# Shaping a minibinder for a Caulobacter response regulator

A proline at the start of a helix lends its small, nonpolar ring to one edge of this binding site. Beside it lie the exposed alanines and serines of another helix, with charged residues around the rim. The target is a two-component system response regulator from Caulobacter vibrioides.

Target sequence: MPPAVIAVIDDDALVRAAIASLIRSYDYQTIVFASAAEFLATPPEAVSCIVSDLQMPELTGLDLARALHAADGPPLILMTAHSTPSARQDAADAGVRAVLEKPLDPEVLVAVIRDAITDRA

Starting 91-residue binder: MKKIISKEAIREFHKEFFIIFQEVFQGKNLSEIQKKLKKKLEEVKKMLLALKEENGEEIDIDELLEEVLDKEFKKLIEAVLNLDEKEEEEQ

This is the structural model for those sequences.
Amino acid sequence: MPPAVIAVIDDDALVRAAIASLIRSYDYQTIVFASAAEFLATPPEAVSCIVSDLQMPELTGLDLARALHAADGPPLILMTAHSTPSARQDAADAGVRAVLEKPLDPEVLVAVIRDAITDRA
Amino acid sequence: MKKIISKEAIREFHKEFFIIFQEVFQGKNLSEIQKKLKKKLEEVKKMLLALKEENGEEIDIDELLEEVLDKEFKKLIEAVLNLDEKEEEEQ
């Protein structure tokens, strides 16, 4: 059985690498993107869940969420250094599974990913 | 000799390093972050050596670390440890 593939989207290369490596330690596979535009231009076929930064140049995590919602795409988890009530509401309206605040609790991140994958099945 | 490192222990290592790494993302004191990483890395190395009952007293620590740490994660640790505050000044 191939492991589930988690897409990680963040414009900071160190953050992207650290998150992807943590996720892989839980026996997932990862595919990484530096931007939402990069992901949307060449969407991978077998992604089970997407973890994306909210604040990114050009296309934000909310822009990504709206595109995924319209396409009935995989579940999306957003990360942010600073959430507001309006951002949380916008994410909920766009069907985002969770909004996590940085610094991330690694157990919470992995649990939210696991729940997103399990609920979709 | 019959002891192996559990997946739970490997995941715990990654979680602990990840928590330290986030201080870099937050722009916290690099010297203190590097100190925490070095200390944690030494704790992991000591644990690995204690679990190995091999005859080889000259165990390659880097090979042991590659068995328990994600390869990219090990590179990330090394990259952060090699960061220098003077690099920020010379940009």

Every structure and outcome here is a computed prediction, and none has been checked by experiment.

The binder starts with its first helix laid across the site, while its fourth helix and the loop residue Asp70 meet the target around Ser21 and Arg24. Each mutant is built on the baseline, meaning the best design so far, and compared with it.

## Aspartate in place of Glu72

Aspartate in place of the binder's Glu72 is predicted to leave binding about the same. The glutamate only grazes target Ser21 and Arg24, whereas the shorter aspartate forms a salt bridge with Arg24. That may add little because binder Asp70 already pairs with this arginine. The baseline stays.

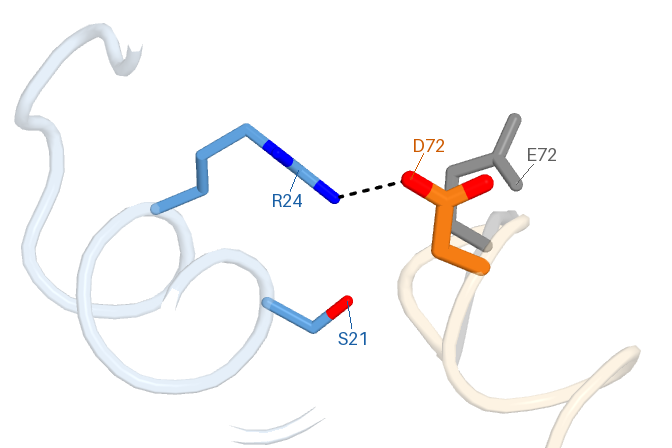
Aspartate in place of Glu72 near target Ser21 and Arg24, with the old side chain gray, the new one orange and target residues blue. Only one of the repeated predictions is pictured each time, with dashes for its possible hydrogen bonds; some don't hold up in repeat predictions, and the text doesn't count them.

## Glutamate in place of Phe25, glycine in place of Asp70

With glutamate at binder position 25 and glycine at 70, the mutant is expected to roughly match the baseline. Phe25 lies against target Leu14, Val15 and Ala18. Glutamate keeps Val15 and pairs with Lys102, but approaches the like charges of Asp10, Asp12 and Asp53. Glycine gives up the hydrogen bond to target Ser21 and the salt bridge to Arg24. Gains and losses may cancel, and neither swap is kept.

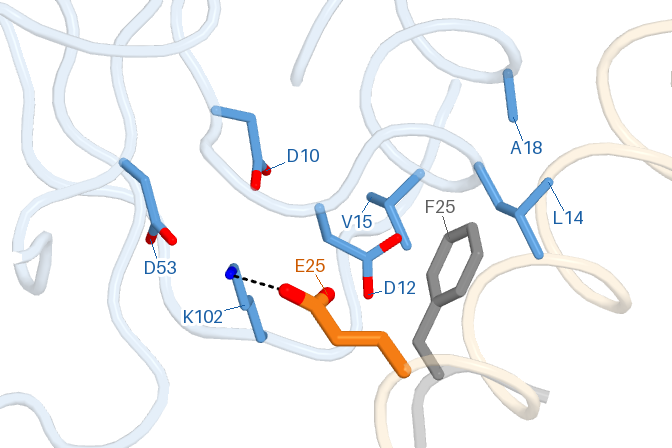
Glutamate in place of Phe25, with target residues including Asp12, Val15 and Lys102.

## Leucine in place of Phe18, methionine in place of Phe21

Leucine and methionine at binder positions 18 and 21 appear to improve predicted binding. Leucine retains contact with target Ala18, Ile19 and Pro106 but lets go of Leu22 and Leu104. Methionine rests on target Ala18, as the ring did.

Nearby, binder His14 now reaches target Ser21 and Leu22, and binder Lys15 hydrogen-bonds to target Tyr26. Slimmer side chains may let the helix settle more closely, though neither swap can be credited alone. Both enter the baseline.

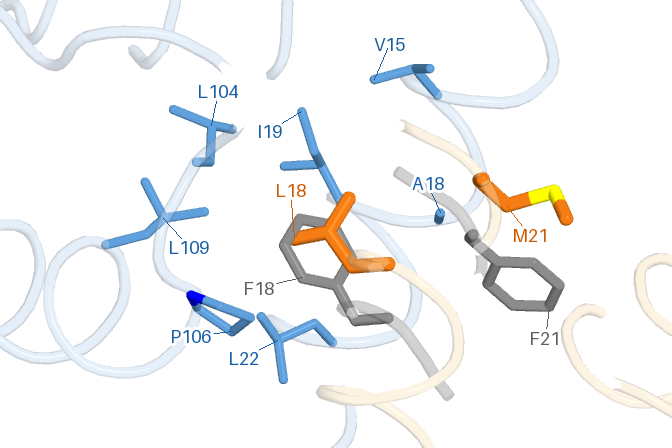
Leucine and methionine in place of Phe18 and Phe21, with target residues including Ala18, Ile19 and Pro106.

## Leucine in place of Val24, glutamate in place of Phe25

Modelling leucine at binder position 24 with glutamate at 25 suggests better binding. Valine has no lasting target contact, while the longer leucine brushes target Leu14. Glutamate keeps the phenylalanine's contact with target Val15 and adds a salt bridge to Lys102, despite sitting near Asp12. A polar side chain plausibly suits this charged rim, but the gain belongs to the pair, and both carry forward.

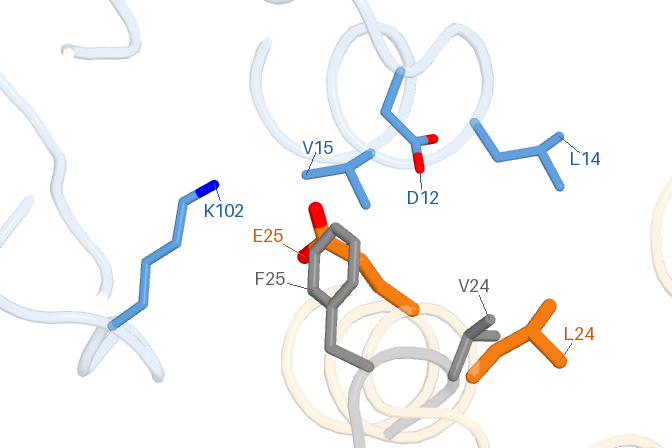
Leucine and glutamate in place of Val24 and Phe25, near target Asp12, Leu14, Val15 and Lys102.

## Glutamate in place of Lys15, histidine in place of Gln22

Glutamate at binder position 15 and histidine at 22 make predicted binding far worse. The mutant cannot be placed reliably, so only the old contacts guide us. Lys15 hydrogen-bonds to target Tyr26 and pairs with Glu107, which a glutamate would probably repel. Gln22 lies against target Pro103 and hydrogen-bonds to the Leu104 backbone, a geometry histidine may not reproduce. Both swaps are dropped.

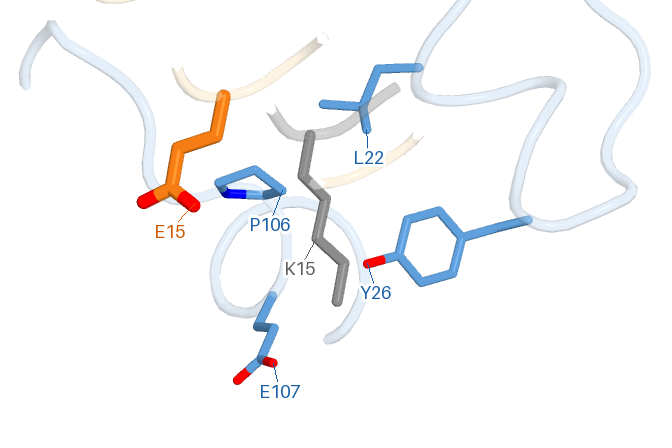
Glutamate in place of Lys15, near target Leu22, Tyr26, Pro106 and Glu107.

## Alanine in place of Leu18, leucine in place of Met21

With alanine at binder position 18 and leucine at 21, the mutant is predicted to fall far below the baseline. No dependable complex emerges. Alanine is probably too short to cover target Ala18, Ile19 and Pro106 as Leu18 does, and branched leucine may fit against target Ala18 less easily than flexible methionine. The baseline stands.

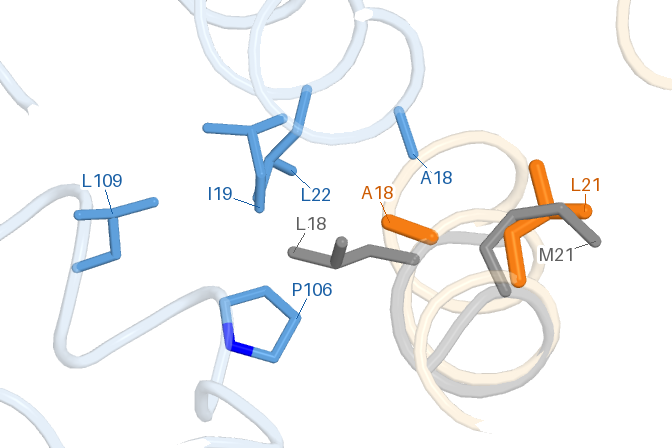
Alanine and leucine in place of Leu18 and Met21, with target residues including Ala18, Ile19 and Pro106.

## Histidine in place of Arg11, glutamine in place of Leu18

Histidine at binder position 11 with glutamine at 18 appears to impair modelled binding severely. The binding arrangement is uncertain. Arg11 normally lies along target Tyr26, hydrogen-bonds to the Ser25 backbone and pairs with Asp27, whereas histidine is shorter and mostly uncharged. Glutamine would bring a polar amide to the nonpolar patch under binder Leu18. Either could be responsible, and neither is kept.

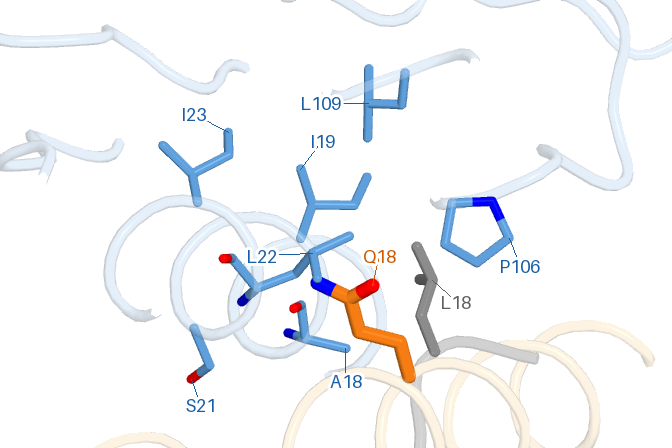
Glutamine in place of Leu18, laid onto the earlier design's pose, with target residues including Ala18, Ile19 and Pro106.

## Aspartate in place of Glu25

Modelling aspartate in place of the binder's Glu25 suggests essentially unchanged binding. The shorter acid loses target Val15 and the Lys102 salt bridge while staying near Asp12. That bridge therefore seems dispensable, perhaps because water competes well for exposed charges. Glutamate stays.

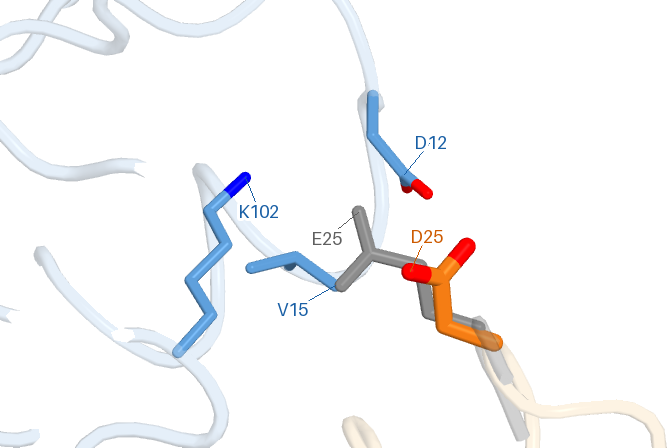
Aspartate in place of Glu25, near target Asp12, Val15 and Lys102.

## Proline in place of Asp70, alanine in place of Leu83

Proline at binder position 70 and alanine at 83 make the binder a weaker predicted partner. Proline merely skims target Arg24, where aspartate forms a salt bridge, and alanine loses leucine's faint touch on target Leu14. Binder Leu76 also leaves target Ala17 and Ala18. Lost charge pairing or a shifted fourth helix could explain the result. The baseline is unchanged.

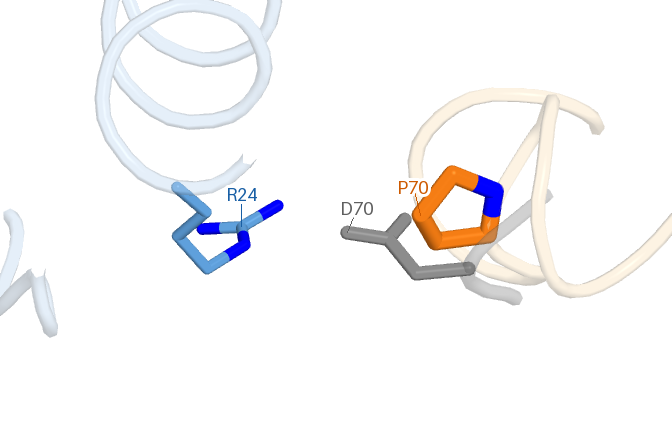
Proline in place of Asp70 near target Arg24, with the old binder laid onto the new pose.

## Serine in place of Arg11, threonine in place of Gln22

With serine at binder position 11 and threonine at 22, the mutant is expected to bind far less well than the baseline. Its position on the target is unresolved. Both replacements can hydrogen-bond, but they probably lack the reach of arginine and glutamine to the target's Ser25 and Leu104 backbones. Serine also has no charge for target Asp27. Both are discarded.

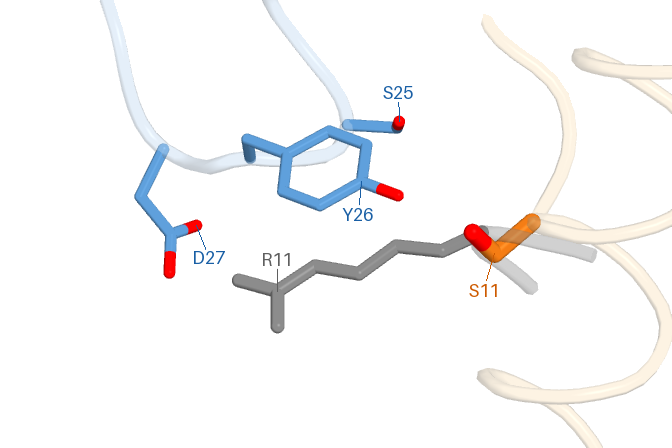
Serine in place of Arg11, near target Ser25, Tyr26 and Asp27.

## Aspartate in place of Phe17, glutamate in place of Asp70

Aspartate at binder position 17 with glutamate at 70 appears to weaken predicted binding. Glutamate preserves the salt bridge to target Arg24, but aspartate hardly reaches target Ala18, which the phenylalanine covers. Binder Leu76 again loses target Ala17 and Ala18. Reduced nonpolar cover is a plausible cause, although the longer acid at 70 could contribute. Neither swap is kept.

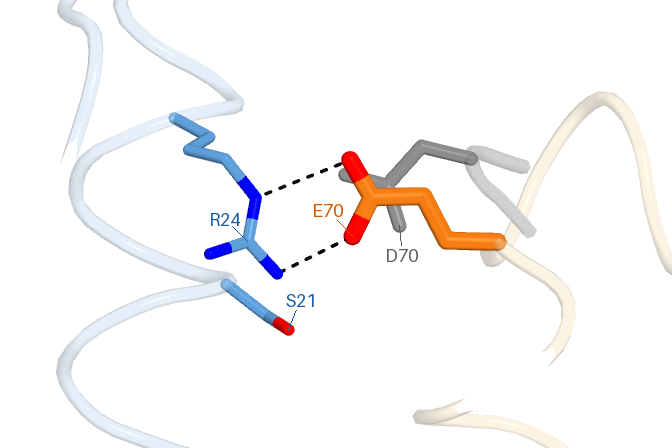
Glutamate in place of Asp70, near target Ser21 and Arg24.

## Arginine in place of Ile19

Modelling arginine in place of the binder's Ile19 suggests stronger binding. Both side chains lie against target Pro106, and binder Val80 now meets target Leu14. Arginine's charge may suit the acidic neighborhood of target Asp105 and Glu107, but it forms no salt bridge, so the contacts do not fully explain the gain. The swap joins the baseline.

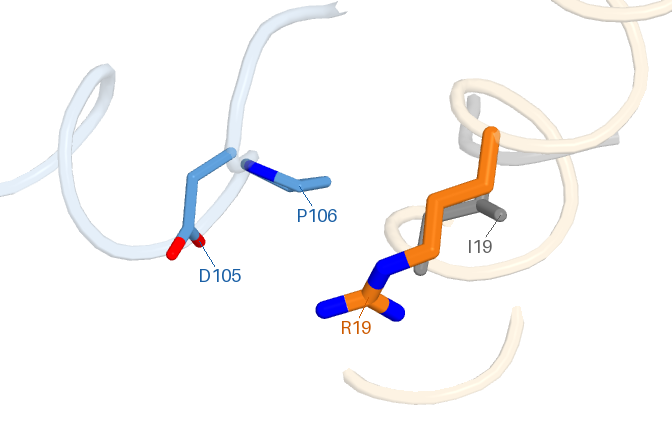
Arginine in place of Ile19, near target Asp105 and Pro106.

## Arginine in place of His14

Arginine in place of the binder's His14 makes predicted binding worse. It keeps histidine's hydrogen bond to the target's Ser21 backbone and adds another to that serine. However, it brings positive charge close to target Arg24, and binder Arg11 loses its salt bridge to target Asp27. These costs probably outweigh the new bond, and histidine stays.

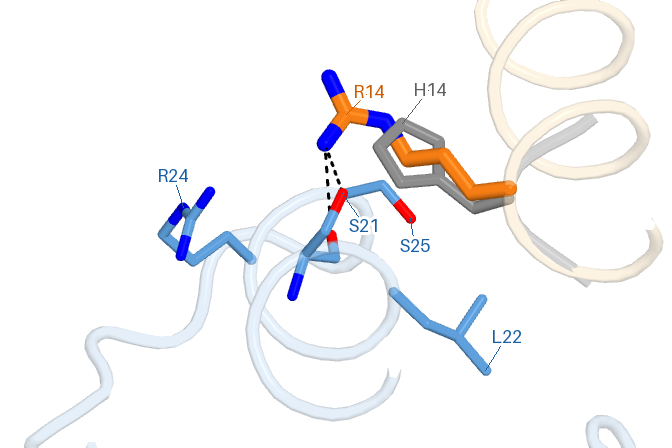
Arginine in place of His14, near target Ser21, Leu22, Arg24 and Ser25.

## Glutamine in place of Phe73

With glutamine in place of Phe73, the binder is predicted to trail the baseline by a wide margin. Both residues press against target Ser21, so the contacts leave this drop unexplained. The ring may offer a better surface or help brace the binder's own helices. Phenylalanine remains.

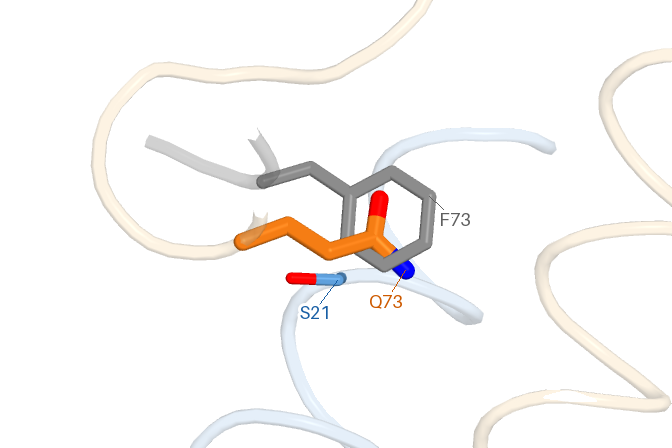
Glutamine in place of Phe73, beside target Ser21.

## Glycine in place of Asp70

Glycine in place of the binder's Asp70 appears to impair modelled binding. The salt bridge to target Arg24 disappears, and binder Phe17 and Leu76 lose target Ala18 and Ala17, respectively. New contacts from binder Leu69 and Phe73 seem not to compensate. This swap is neutral earlier alongside glutamate at 25, so its cost probably depends on the surrounding residues. Aspartate stays.

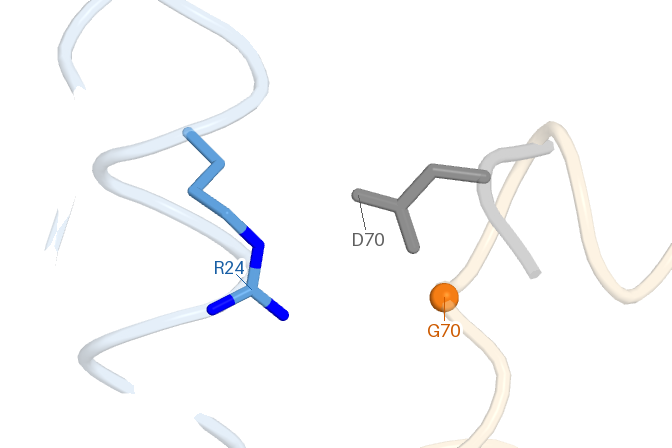
Glycine in place of Asp70, near target Arg24.

## Alanine in place of Phe73, glutamate in place of Ala79

Modelling alanine at binder position 73 with glutamate at 79 suggests poorer binding. Alanine only brushes target Ser21, and position 79 has no persistent target contact before or after. Losing the ring is the likelier cause, consistent with glutamine at 73, although glutamate could act indirectly. Neither swap is kept.

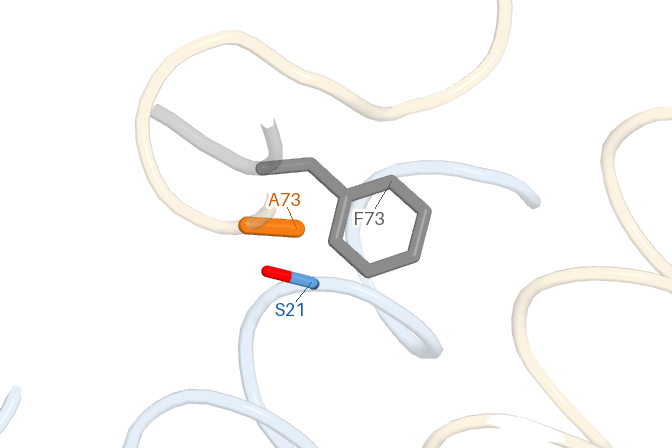
Alanine in place of Phe73, beside target Ser21.

## What the target wants

The best design is the baseline reached with arginine in place of Ile19, which also carries Leu18, Met21, Leu24 and Glu25. It is predicted to bind far better than the starting binder, through a confidently modelled interface.

Final sequence: MKKIISKEAIREFHKEFLRIMQELEQGKNLSEIQKKLKKKLEEVKKMLLALKEENGEEIDIDELLEEVLDKEFKKLIEAVLNLDEKEEEEQ

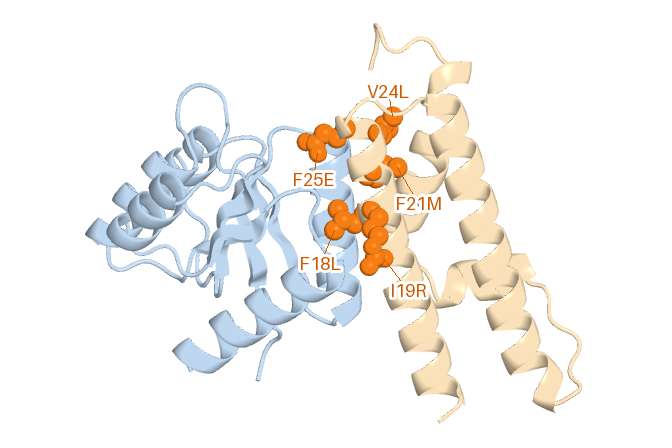
The final complex, with the target pale blue, the binder pale orange and side chains that differ from the start as orange spheres.

The predictions favor a nonpolar center, with binder Phe17, Leu18 and Met21 covering target Ala18, and Leu18 extending to target Ile19 and Pro106. Around it they favor long polar side chains: binder Arg11 for target Ser25 and Asp27, Lys15 for target Tyr26 and Glu107, and Gln22 for the target's Leu104 backbone. This evidence comes from paired swaps, so individual contributions remain uncertain.

Single swaps support binder Arg19 beside target Pro106, His14 and Phe73 against target Ser21, and Asp70 opposite target Arg24. Binder position 25 accepts either acid.

The predictions argue against a tiny or polar residue at binder position 18, shorter side chains at 11 and 22, an acid at 15 or 17, arginine at 14, and removing the ring at 73.